Engineer: This site mixes greasy helical side chains with lysines and arginines, so a binder has to cover nonpolar surface while accommodating positive charge. The target is a DNA-binding helix-turn-helix protein from Providencia, and the binder is a 76-residue miniprotein.

Target: MNNNHTISEIIGHKIKFIRERKKLPLQEVADAVGIDEMQQIRYEKGQSRIPIDKLKQYADYFGINMVTFFIFTEVEKKKIREHVKKTEKFIS

Starting binder: MDEDELSEAELIQQLQDAAPFLVELFGPREVKKVLEEFIRESADNEDERALLQLMKEILEKIIAELEAEEEEEEED

Analyst: All structures and effects on binding here are model predictions, with no assay behind them.

Engineer: What does M1Q/E3V do to the binder?

Analyst: Predicted binding is stronger, and this mutant becomes the working design. In the N-terminal loop, E3 has no lasting partner, whereas V3 rests against target T68. Neither residue at position 1 holds a contact. The small nonpolar contact may explain the gain, but the mutations are not separated.

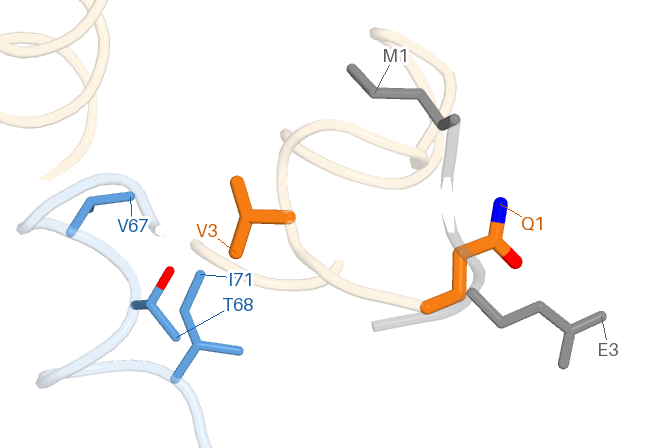
M1Q/E3V near target V67, T68 and I71, with the old binder overlaid on the new pose, old side chains gray, new ones orange and target residues blue. The close-ups each come from a single predicted structure, whose polar contacts are dashed; the discussion ignores those that don't recur across predictions.

Engineer: How about F26W/E37T?

Analyst: The pair is computed to be unfavorable and is dropped. F26, in helix 1, lies against target H5, T6, I7 and I10. Tryptophan keeps the isoleucines and reaches target F70, but leaves H5 and T6. In helix 2, T37 loses a glancing contact with target I52. The larger ring may fit less well, though either mutation could be responsible.

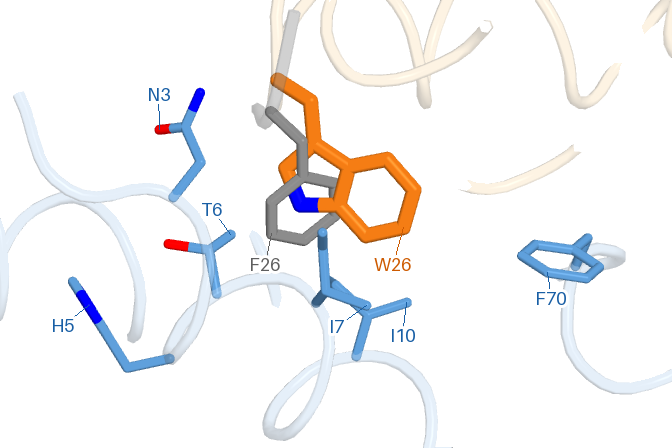
F26W with target H5, T6, I7, I10 and F70.

Engineer: And V31E?

Analyst: Predicted binding is much weaker, so valine stays. V31, in helix 2, touches target I7, and the mutant cannot be placed reliably on the target. A likely reason is the cost of stripping water from a carboxylate beside a hydrocarbon side chain.

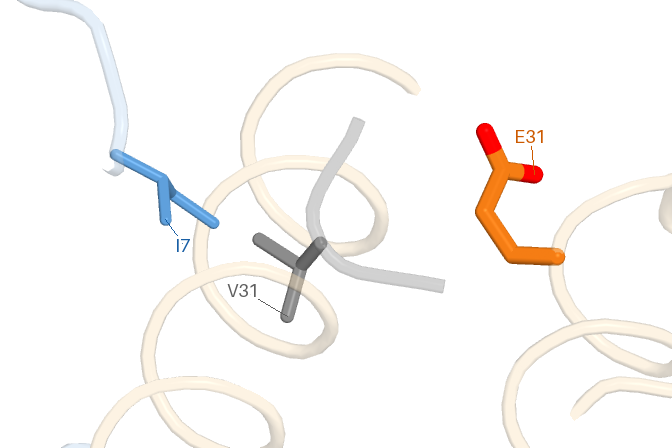
V31E overlaid on the earlier pose, beside target I7.

Engineer: What happens with L22D/L35Y?

Analyst: It is expected to reduce affinity sharply and is discarded. L22 in helix 1 and L35 in helix 2 both meet target F70, while the mutant has no dependable bound arrangement. Charge at one position or a bulky phenol at the other could spoil that nonpolar cluster.

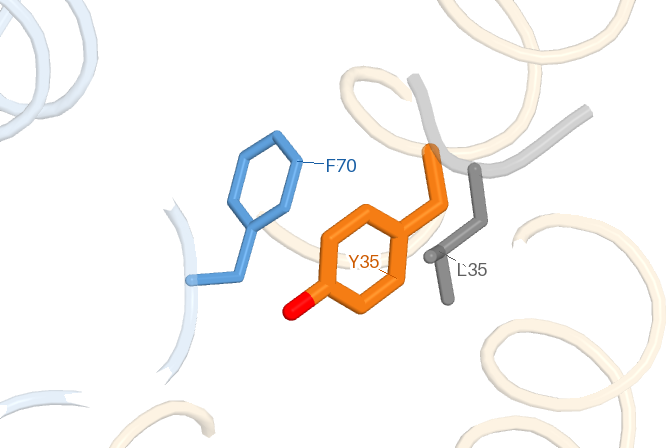
L35Y beside target F70.

Engineer: What about F26Y/V34I?

Analyst: Predicted binding is weaker, and the working design stands. Y26 keeps the contacts of phenylalanine and adds a hydrogen bond to the backbone of target T6. In helix 2, I34 retains target I7 but loses F70. That loss, or the cost of desolvating the hydroxyl, may outweigh the new bond.

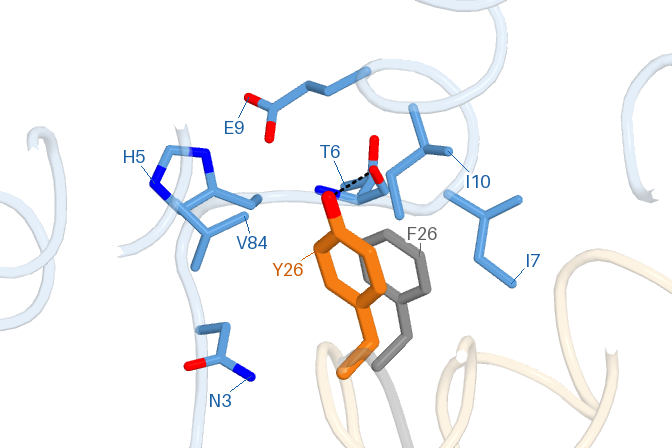
F26Y among target H5, T6, I7 and I10.

Engineer: How does F26L/F38W fare?

Analyst: It is computed to be unfavorable and is not kept. L26 has the same neighbors as F26. In helix 2, F38 sits among target I11, I52, L55, M66 and F70. Tryptophan gives up I11 and M66 for target I7 and a hydrogen bond to the I50 backbone. Some contacts form elsewhere, but binder V34 and L35 lose target F70, and binder L15 loses target I71. The indole may be crowding the interface, although L26 could share the blame.

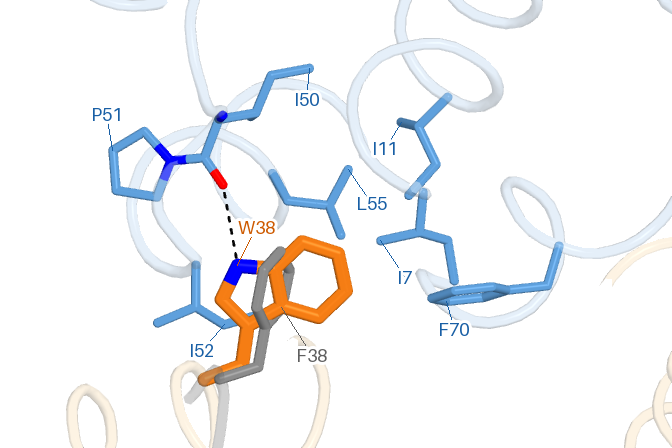
F38W among target I7, I11, I50, I52, L55 and F70, with the old binder overlaid on the new pose.

Engineer: What does L22G do?

Analyst: Predicted binding is far weaker, so the mutant is set aside. Glycine removes the side chain that meets target F70, and no trustworthy complex emerges. It probably leaves a cavity and may also loosen helix 1.

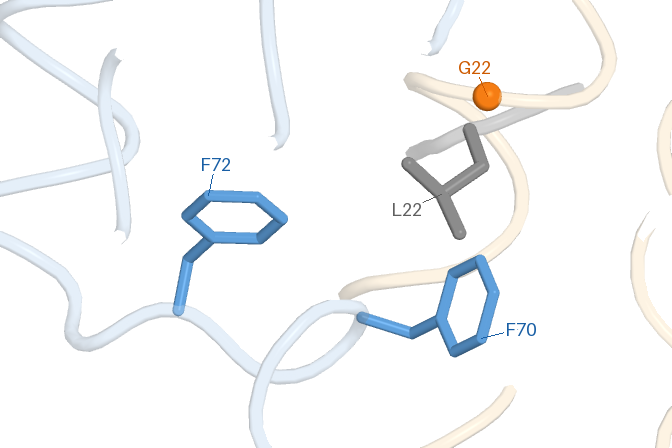
L22G overlaid on the earlier pose, near target F70 and F72.

Engineer: And L22F?

Analyst: This is expected to enhance affinity, and it joins the working design. Where leucine meets only target F70, phenylalanine also reaches I7 and F72. Neighboring contacts rearrange: binder L51 gains target N65, binder L52 trades target F70 for M66, and binder V34 also leaves F70. The salt bridge from binder D44 to target K56 goes too. The broad ring appears to fill this aromatic patch well enough to offset those losses.

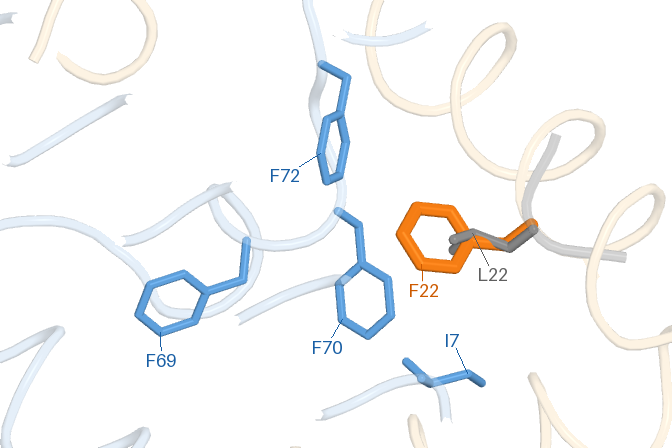
L22F with target I7, F69, F70 and F72.

Engineer: What comes of Q1M/F26V?

Analyst: Predicted binding is weaker, and neither mutation is retained. Position 1 only grazes the target with either residue. V26 keeps target T6, I7 and I10 but loses H5, and the contacts of binder L51 with target N65 and binder L52 with target M66 disappear. Valine may be too short, even with binder L25 now touching target I10.

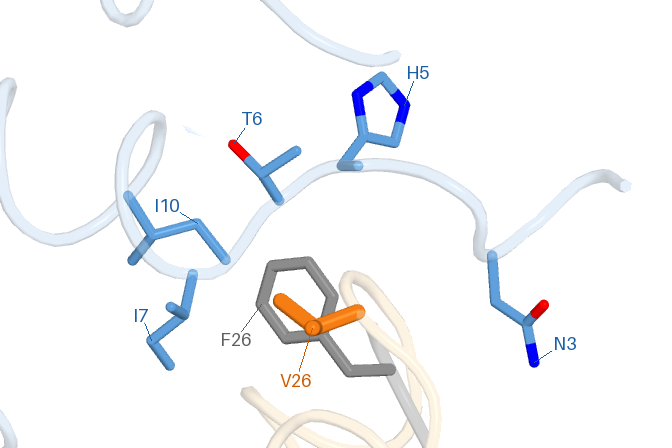
F26V near target H5, T6, I7 and I10.

Engineer: How about I12R/L52F?

Analyst: The pair is computed to be favorable, and both are carried forward. In helix 3, F52 keeps the contacts of leucine with target M66 and V67 and adds F70. Position 12, in helix 1, has no persistent target partner before or after. Meanwhile binder D4 gains salt bridges to target K14 and R21 and a contact with I18. The added ring is a plausible cause, but neither mutation is tested alone.

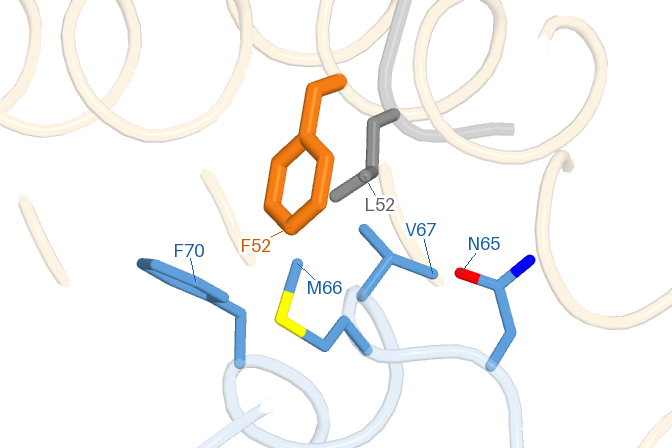
L52F beside target N65, M66, V67 and F70.

Engineer: What is the effect of F26A/L51H?

Analyst: It is expected to reduce affinity, so the working design is unchanged. A26 loses target H5 and I10, while H51 in helix 3 still touches target V67, as leucine does. The binder shifts, and D4 loses its salt bridges, although binder E41 gains one with target K56. Removing the ring may take away an anchor that helps position the binder.

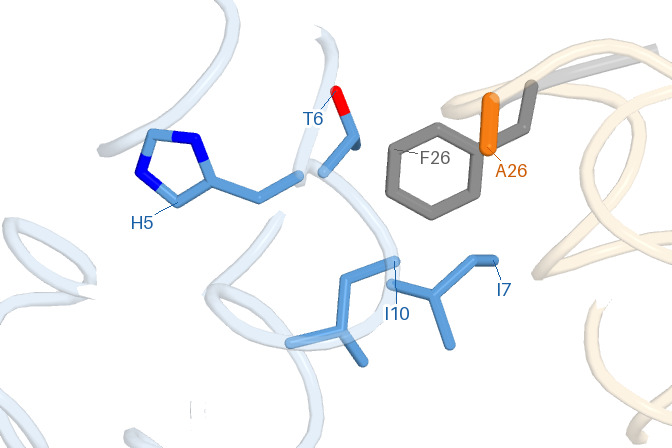
F26A with target H5, T6, I7 and I10.

Engineer: And D4N?

Analyst: Predicted binding is weaker, so aspartate stays. This loop residue exchanges target K14, R21 and I18 for a hydrogen bond to the backbone of target G63. Binder E5 also loses its salt bridge to target K22, and binder F38 loses target I11. Asparagine is similar in size but neutral, which suggests that charge holds the loop at this basic patch.

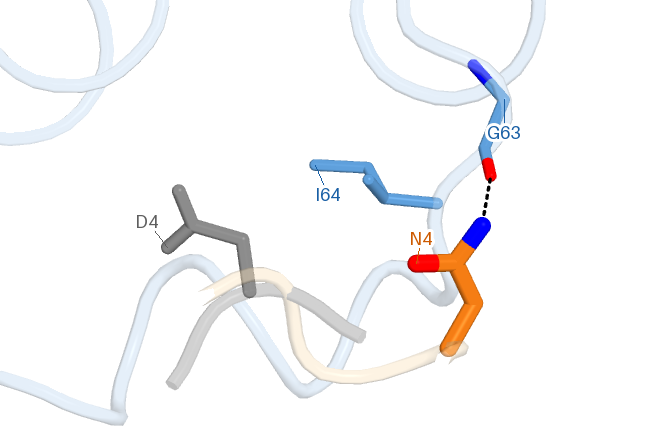
D4N near target G63 and I64, with the old binder overlaid on the new pose.

Engineer: What about F38M/E41A?

Analyst: Predicted binding is essentially unchanged, and the mutant is not adopted. M38 keeps target I52, M66 and F70 but loses I11 and L55. A41, also in helix 2, still meets target I52, and its backbone forms a hydrogen bond with target K56. Binder V34 gains target F70 as binder L35 loses it. Flexible, nonpolar methionine may be an adequate substitute, or the mutations may offset each other.

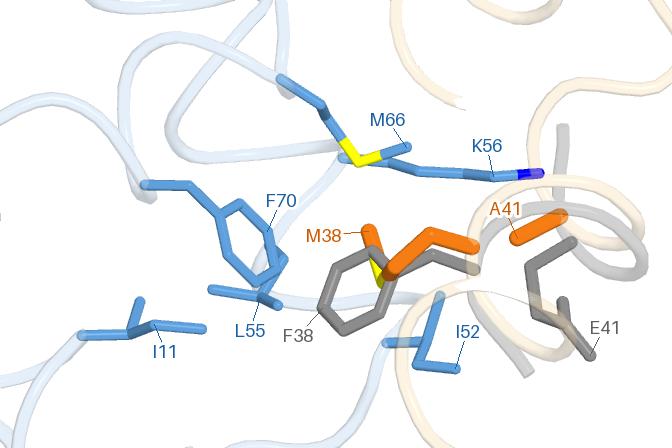
F38M/E41A among target I11, I52, L55, K56, M66 and F70.

Engineer: How does E24H/F26S turn out?

Analyst: It is computed to be strongly unfavorable and is dropped. In helix 1, H24 loses the salt bridge that glutamate makes with target R81. Small, polar S26 keeps only target T6 and I7, and binder D4 parts from target K14, I18 and R21. Losing nonpolar cover and charge pairs together may explain the size of the effect.

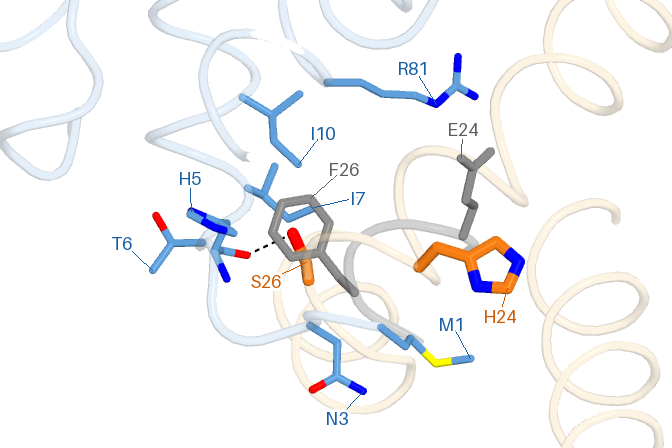
E24H/F26S with target H5, T6, I7, I10 and R81.

Engineer: What does F22L do?

Analyst: The reversal is expected to reduce affinity, so F22 remains. In the working design its ring touches target I7, I10, F70 and F72, whereas leucine reaches only F70. Binder V34 regains that target residue, but binder D4, E5 and L11 each lose a contact. This agrees with L22F and supports the value of the broader side chain.

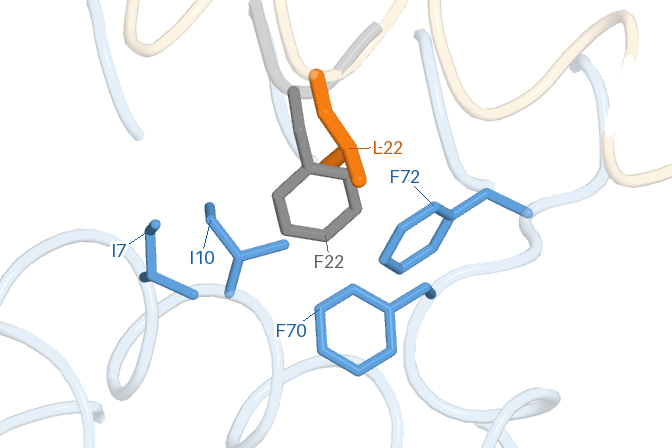
F22L beside target I7, I10, F70 and F72.

Engineer: And D4N/A18G?

Analyst: Predicted binding is much weaker, and the pair is rejected. N4 again gives up the salt bridges, now for backbone hydrogen bonds to target G63 and N65. A18, in helix 1, brushes target F70 and I71, and glycine brushes only F70. Binder E5, L11 and L15 lose target K22, N65 and V67, respectively. The drop exceeds that for D4N alone. The faint contacts of A18 hardly explain this, but glycine may destabilize the helix.

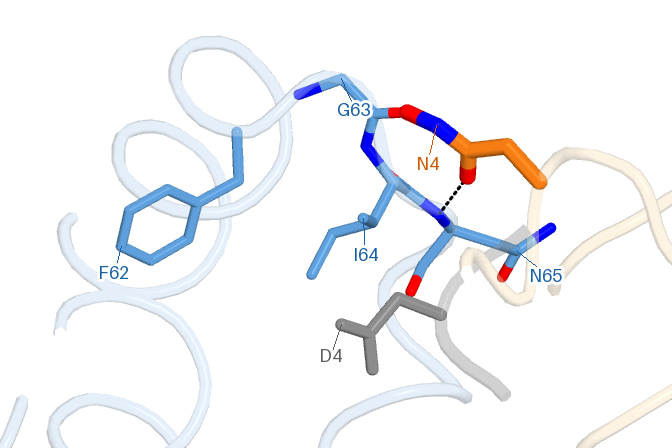
D4N near target F62, G63, I64 and N65, with the old binder overlaid on the new pose.

Engineer: Which design comes out best overall?

Analyst: The one carrying M1Q/E3V/I12R/L22F/L52F, whose predicted binding is much stronger than that of the starting binder and whose interface is modelled with confidence.

Final binder: QDVDELSEAELRQQLQDAAPFFVELFGPREVKKVLEEFIRESADNEDERALFQLMKEILEKIIAELEAEEEEEEED

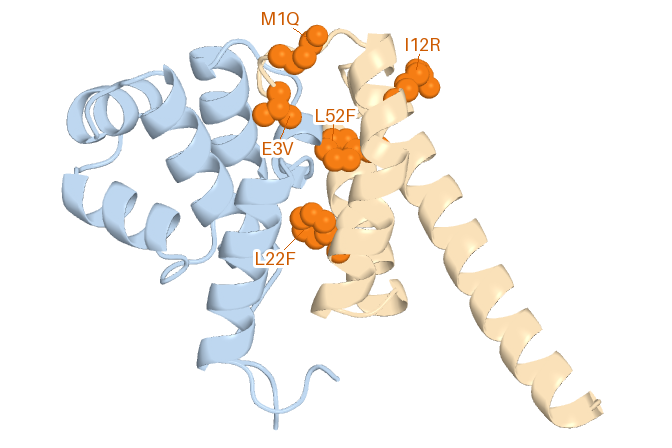
The final complex, with the target pale blue, the binder pale orange and side chains that differ from the start as orange spheres.

Engineer: So what does this target want from a binder?

Analyst: The predictions favor a nonpolar core around target F70, supplied by binder F22, L35, F38, F52 and M55. Phenylalanine at 22 has the clearest support, while F52 is favored as part of a pair. Position 38 seems to need a sizable nonpolar residue, with methionine tolerated alongside E41A. Binder F26 covers target H5, T6, I7 and I10, and every replacement fares worse, though always with a second mutation. Binder L15 and F21 extend the nonpolar surface but are untested.

Around that core, the predictions favor acids facing the target's bases: binder D4 with K14 and R21 and, less directly supported, E5 with K22 and E24 with R81. They argue against charge at nonpolar positions such as 31 and probably 22, glycine at 22 and probably 18, and trading nonpolar contacts or salt bridges for an extra hydrogen bond.